How can a binder grip a surface where charged and polar side chains, which are comfortable in water, sit among nonpolar ones that favor burial? This site on EPIC1, a cystatin-like cysteine protease inhibitor from Phytophthora, poses that problem across helix, strand and loop.

Target sequence: MTFLRPILALLAATALVTTSAQVDGGYSKKEVTPEDMELLQKAQSNVSAYNSDVTSRICYLKVDSLETQVVSGENYKFHVSGCSVNSDNELGGCANQNCESSKYDIVIYSQSWTNTLEVTSITPVK

Starting nanobody sequence: QVQLVESGGGLVQAGGSLRLSCAASGSISAYSFLGWYRQAPGKQRELVAAIIRSSDTAYADSVKGRFTLSRDNAKNTVYLQMNSLKPEDTAVYYCNVLNNGDYWGQGTQVTVSS

Modelled complex:
Amino acid sequence: MTFLRPILALLAATALVTTSAQVDGGYSKKEVTPEDMELLQKAQSNVSAYNSDVTSRICYLKVDSLETQVVSGENYKFHVSGCSVNSDNELGGCANQNCESSKYDIVIYSQSWTNTLEVTSITPVK
Amino acid sequence: QVQLVESGGGLVQAGGSLRLSCAASGSISAYSFLGWYRQAPGKQRELVAAIIRSSDTAYADSVKGRFTLSRDNAKNTVYLQMNSLKPEDTAVYYCNVLNNGDYWGQGTQVTVSS
């Protein structure tokens, strides 16, 4: 009798579901919407939105994925492919599509009722 | 400064198709982010589709599978292909560019009759 089949099928299905739902630290994966892309551009392209501790200057080529965390407002962690830039007017989407890219995490705090967007970190990822 | 000109709107029967164009002029950063919004009478503008320079696109659930963005970098133009149009798609469609400023076109009317 075939009791081994239910274990393999159920574990494989639940493993796929649980990897998308098990984000430690309160971050959850989110499908990127047009509003998320707009949020990223508004915050990351605007040096006035940067926390003073954030010194990295990048442009992004691609949003690889997005995670969000509920706080008093919301934190958005964009996993992007992007390039270092030398000036604030090069922030946002990359003008040079052929730049030598690396992976970065961009964290943006959003508080919609105050129209607050703040870039709180930009961290290279290995 | 960026100037945006929408075209391609018009009257179409339900189930039909239209292709909108947003032609941009100005600095190279004008293509950092382009969004298509629509506004029906008495409603707030809603963002239905967005594209960045890497050709990453995103769509609102209400248009996903029916609307497709594409771009022509040589012409500084982004296209919105709208298929399987419904009466609820009736609106003025605006393109928007976010770079070092927030730039809007004048809009193009789309009317879908049943």

Numbering runs sequentially along each chain, not by an antibody scheme. All structures and effects on binding here are computed predictions, not laboratory measurements. Each mutant is compared with the parent sequence, the best design so far, and every swap is in the binder. A swap is carried forward only where stated.

Q: What happens with Phe33Ala in CDR1 and Tyr59Trp in CDR2?

A: Predicted affinity falls sharply. Binder Phe33 lies against the target's helical Met37, Glu38 and Gln41, while binder Tyr59 only grazes target Pro34. The mutant cannot be placed reliably. Losing the phenyl ring plausibly removes useful packing, but neither swap is tested alone.

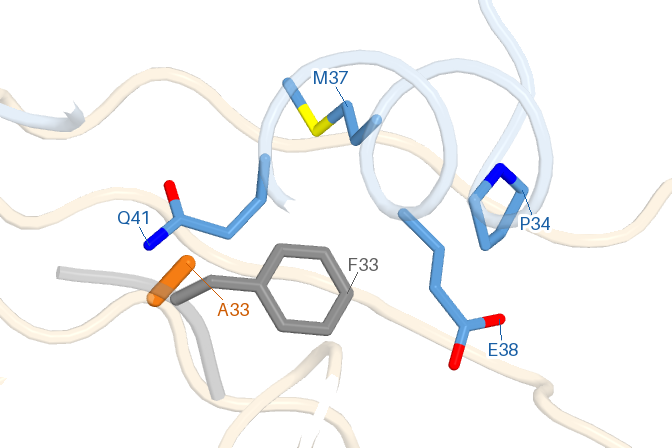
Phe33Ala is shown with the old side chain gray, the new one orange, and target Pro34, Met37, Glu38 and Gln41 blue. Throughout, dashed lines are the polar contacts of just the one model drawn; the discussion ignores those that don't recur across predictions.

Q: How do Ser54Arg and Asp56Ser, both in CDR2, fare?

A: This mutant is predicted to bind far more weakly. Binder Ser54 brushes target Gln97, and binder Asp56 forms a salt bridge with target Lys62 and a hydrogen bond to the Val63 backbone. The new arrangement is uncertain, but a more positive loop may sit poorly beside that lysine.

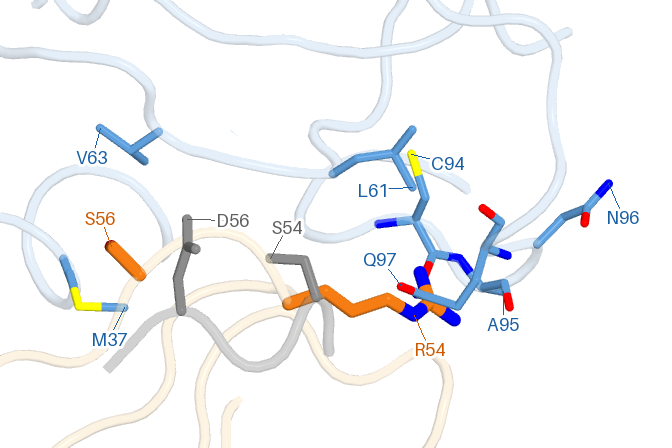
Ser54Arg and Asp56Ser are overlaid on the parent's pose near target Leu61, Val63 and Gln97.

Q: What does Ala58Val in CDR2 do?

A: It is expected to reduce affinity greatly. The alanine nestles against target Thr33, Pro34 and Met37. With valine, no dependable complex emerges, so contacts cannot explain the loss.

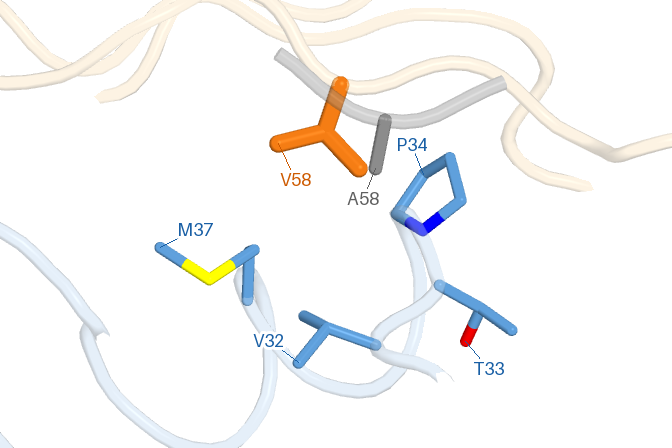
Ala58Val appears beside target Val32, Thr33, Pro34 and Met37.

Q: What is the result of Leu98Asn in CDR3?

A: It is predicted to weaken binding greatly. Leucine rests against target Glu38, Gln41 and Lys42, and its backbone hydrogen-bonds to Gln41. Asparagine only skims the latter two, suggesting that a polar amide covers their carbon stems poorly.

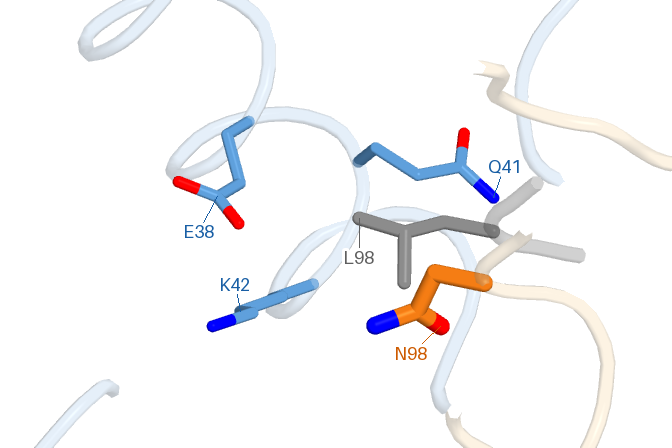
Leu98Asn faces target Glu38, Gln41 and Lys42.

Q: How does Ala58Tyr compare with the parent sequence?

A: Predicted affinity falls steeply. The mutant's placement is unresolved, though a phenol ring may be too large for alanine's spot against target Thr33, Pro34 and Met37.

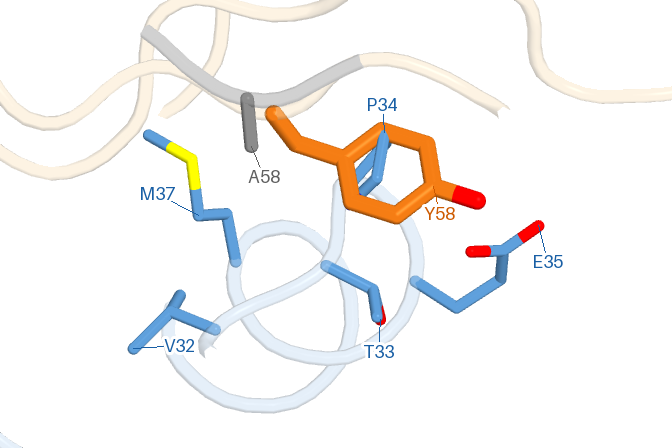
Ala58Tyr is overlaid on the parent's pose near target Thr33, Pro34 and Met37.

Q: What follows from Ile51Tyr in CDR2 with Leu98Gly?

A: The pair is expected to reduce affinity severely. Binder Ile51 hardly reaches target Met37, whereas glycine removes the whole leucine side chain that lies on the target's helix. Either swap could be responsible, and the new contacts are unknown.

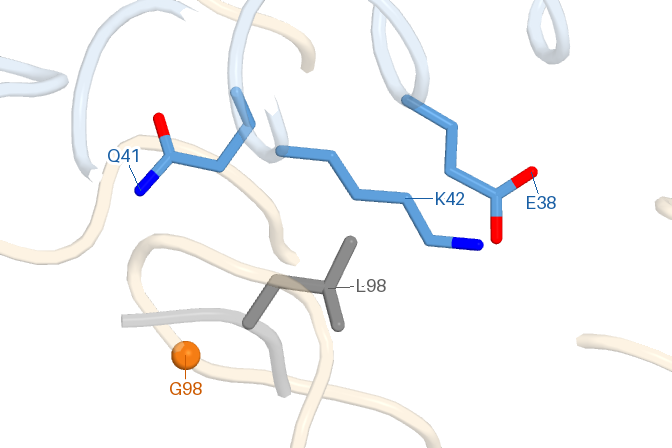
Leu98Gly is overlaid on the parent's pose beside target Glu38, Gln41 and Lys42.

Q: What about Leu98Tyr?

A: Predicted affinity falls, though less than with asparagine. Tyrosine keeps no consistent contact with the target, so its rigid ring apparently cannot reproduce leucine's fit against target Glu38, Gln41 and Lys42.

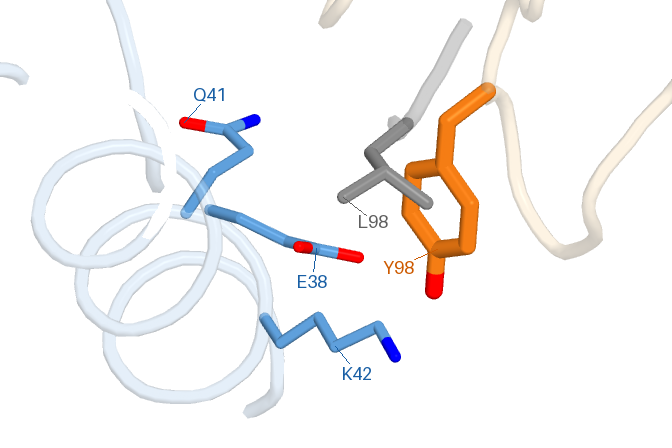
Leu98Tyr is drawn with target Glu38, Gln41 and Lys42.

Q: How do Ala50Ile and Ala58Val behave together in CDR2?

A: The mutant is predicted to bind far more tightly and becomes the parent sequence. Ile50 reaches target Met37 as well as Pro34, while Val58 keeps alanine's partners. Binder Ala60 also meets Pro34, although the hydrogen bonds from binder Asp56 and Leu98 disappear. Since Ala58Val alone does badly, Ile50 makes the difference here, perhaps by completing a hydrophobic cluster. Whether it would help without valine is untested.

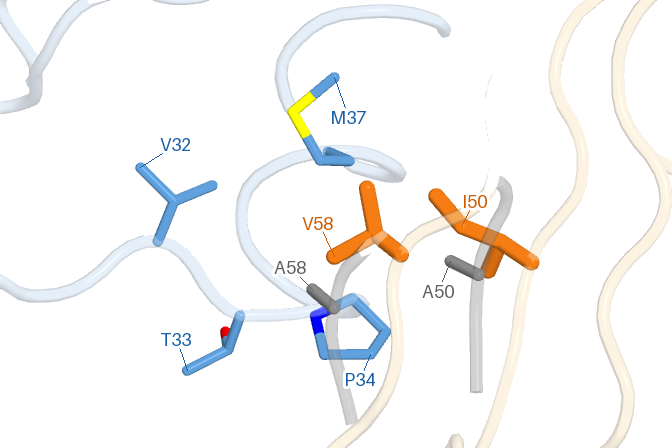
Ala50Ile and Ala58Val are shown with target Val32, Thr33, Pro34 and Met37.

Q: What is the effect of Asp56Glu with Asn100Arg in CDR3?

A: Predicted affinity drops a long way. In this parent, binder Asp56 just grazes target Leu61, and binder Asn100 has no lasting contact. These sparse contacts do not explain the result, and the mutant has no trustworthy placement.

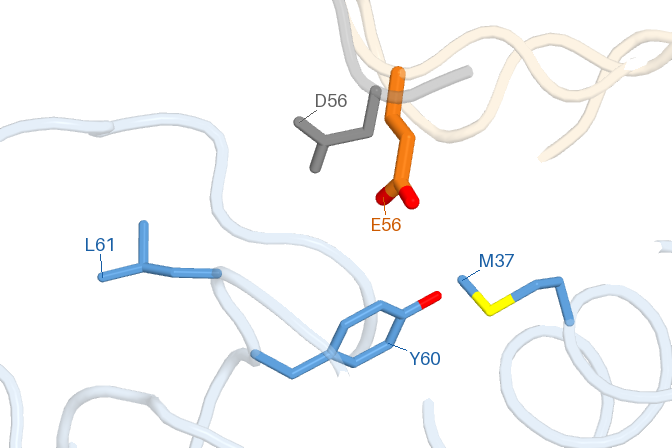
Asp56Glu appears near target Met37, Tyr60 and Leu61.

Q: And Leu98Asn with Asn100Arg?

A: These swaps are predicted to weaken binding greatly. No reliable complex forms in the prediction. Losing leucine's packing on the target's helix could suffice, given how Leu98Asn fares alone, so arginine's share is unclear.

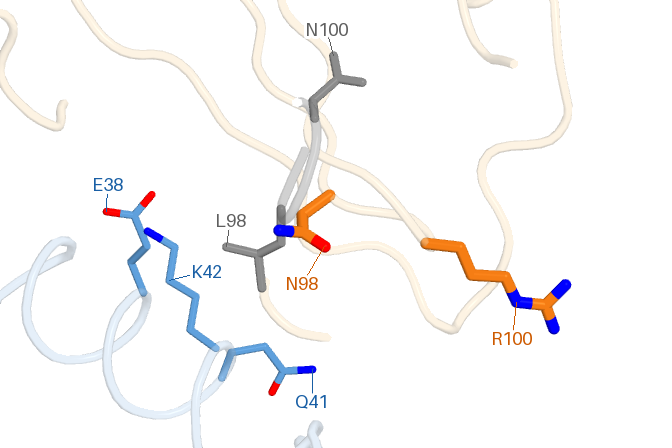
Leu98Asn and Asn100Arg are overlaid on the parent's pose near target Glu38, Gln41 and Lys42.

Q: How does Ile52Tyr in CDR2 fare alongside Leu98Gly?

A: The mutant is predicted to bind much more weakly. Binder Ile52 sits against target Met37 and Tyr60, and binder Leu98 against the helix. Crowding one patch and stripping the other could both matter, but the resulting geometry is uncertain.

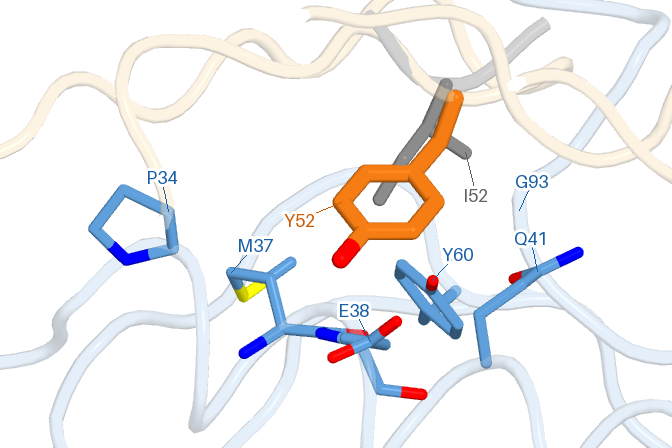
Ile52Tyr is overlaid on the parent's pose among target residues including Met37, Gln41 and Tyr60.

Q: What does Ser55Gly in CDR2 do?

A: It is expected to enhance affinity, and it joins the parent sequence. Neither residue touches the target steadily, and a hydrogen bond from binder Ser32 to target Gln41 is lost. Contacts do not explain the gain; glycine may let the loop turn more comfortably.

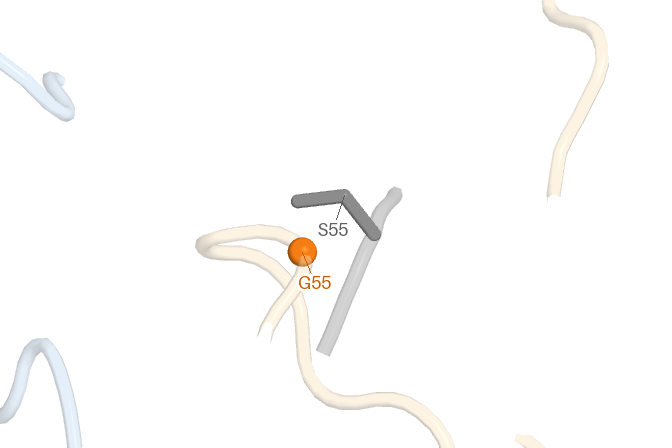
Ser55Gly is shown with no target residue close enough to draw.

Q: What happens with Asp56Glu alone?

A: Predicted affinity is about unchanged, and the swap is not kept. Both acidic side chains lie against target Lys62. This casts suspicion on Asn100Arg in the earlier pairing, although that parent lacks Gly55.

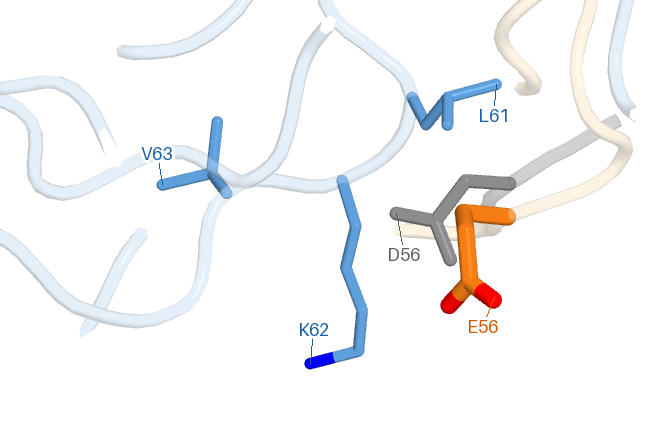
Asp56Glu is drawn beside target Leu61, Lys62 and Val63.

Q: What comes of Ser32Asn in CDR1 with Ser54Asp?

A: Predicted affinity falls sharply. Binder Ser54 now touches target Leu61 and hydrogen-bonds to its backbone, whereas aspartate, lacking a hydroxyl donor, merely brushes target Gln97. Binder Asn32 keeps a faint contact with target Gln41 and adds others at Leu91 and Gly93. New framework contacts with target Glu38 evidently do not compensate, and neither swap can be singled out.

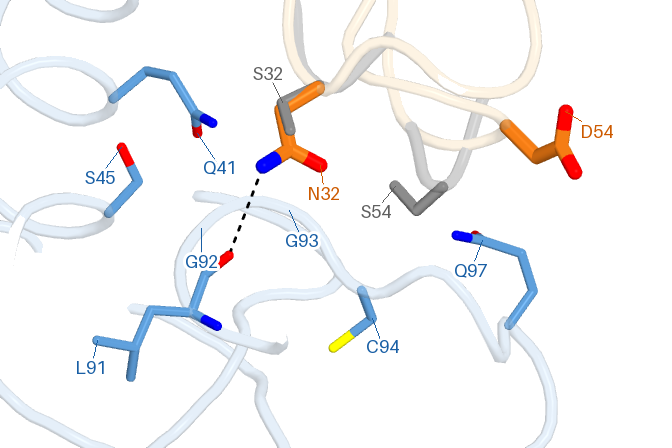
Ser32Asn and Ser54Asp appear with target Gln41, Leu91, Gly93 and Gln97.

Q: How do Ser32Gly and Asp56Tyr fare?

A: They are predicted to strengthen binding, and both are carried forward. Where aspartate meets only target Lys62, tyrosine spans Met37, Lys62 and Val63 and hydrogen-bonds to the Val63 backbone. Glycine, like serine, just skims target Gln41. A ring bridging helix and strand may contribute, but neither swap is tested separately.

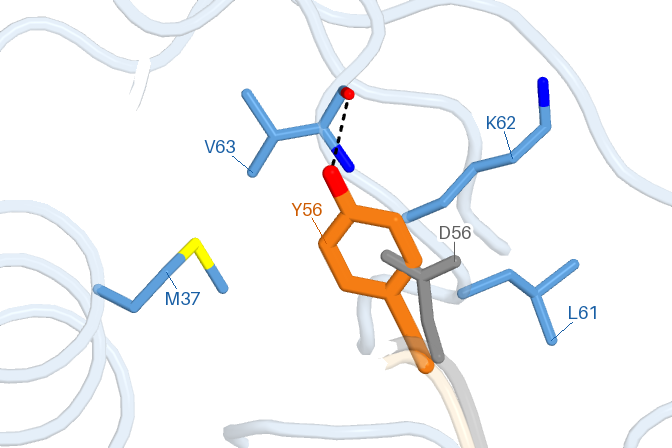
Asp56Tyr is shown with target Met37, Leu61, Lys62 and Val63.

Q: What about Ser54Asp with Leu98Lys?

A: Predicted affinity holds roughly level, so the parent sequence stays. Aspartate gives up serine's hydrogen bonds with target Leu61, Cys94 and Gln97, and lysine retains only target Gln41. Binder Leu47, Ile50 and Ile52 also lose some packing. New hydrogen bonds, from binder Ser29 to target Asn96 and binder Tyr37 to target Glu38, may offset this in a shifted pose. Asp54 therefore seems tolerable in some settings.

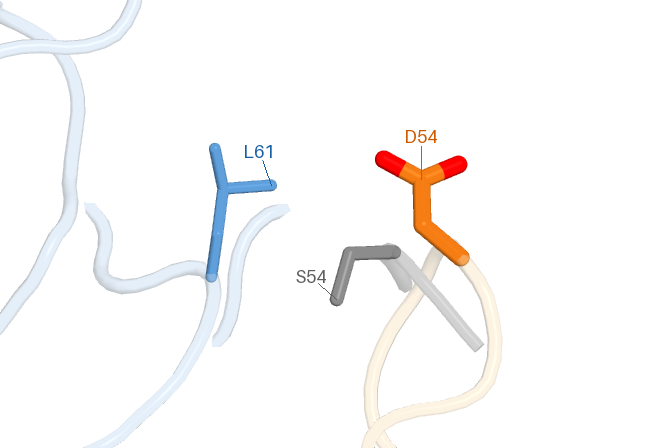
Ser54Asp appears near target Leu61, with the old binder overlaid on the new pose.

Q: What does Val58Leu do?

A: It is expected to reduce affinity greatly. Both residues touch target Val32, Thr33 and Pro34, but leucine loses Met37. Binder Tyr56, Ala60 and Leu98 also shed packing, while binder Tyr37 and Leu47 pick up target Glu38. The longer side chain seems to nudge the interface out of register.

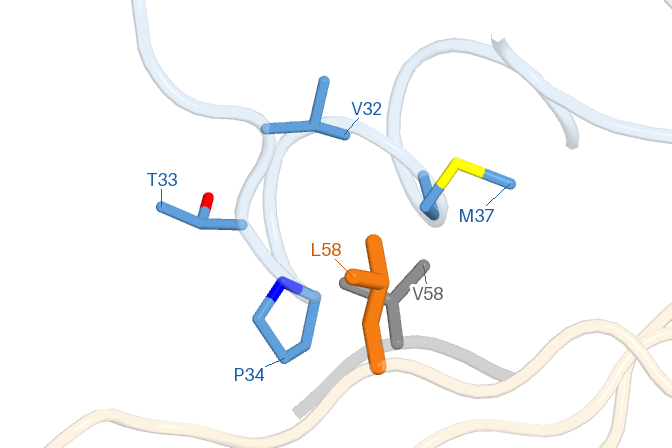
Val58Leu is drawn with target Val32, Thr33, Pro34 and Met37.

The best design carries Ser32Gly, Ala50Ile, Ser55Gly, Asp56Tyr and Ala58Val. Its interface is modelled confidently, and it is predicted to bind far more tightly than the starting nanobody.

Final sequence: QVQLVESGGGLVQAGGSLRLSCAASGSISAYGFLGWYRQAPGKQRELVAIIIRSGYTVYADSVKGRFTLSRDNAKNTVYLQMNSLKPEDTAVYYCNVLNNGDYWGQGTQVTVSS

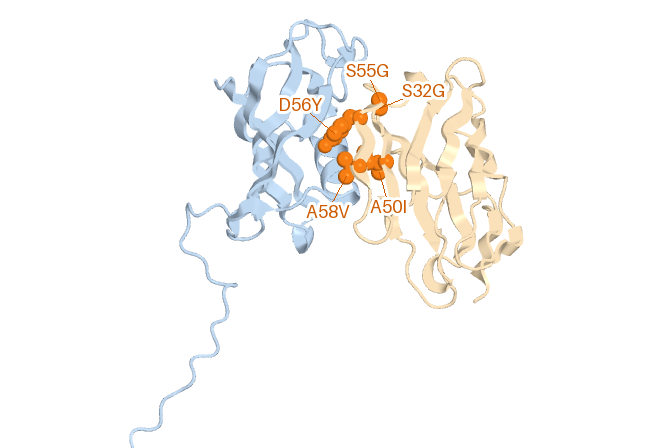
The final complex shows the target pale blue, the binder pale orange, and side chains that differ from the start as orange spheres.

The predictions favor closely fitted nonpolar cover for target Pro34 and Met37, supplied by binder Phe33, Leu47, Ile50, Ile52, Val58 and Ala60. Along the target's strand and loop, they favor the hydrogen bonds of binder Ser54 and aromatic Tyr56, with glycine between them and binder Arg53 against target Gly93 and Ala95. Leucine suits binder position 98, beside target Glu38, Gln41 and Lys42.

They argue against binder Val58 without Ile50, leucine or tyrosine at 58, and asparagine or tyrosine at 98. Ala33, Gly98 and Arg100 in the binder are also suspect, though seen only in paired swaps. Above all, the predictions favor choosing neighboring side chains to fit the target's helix together.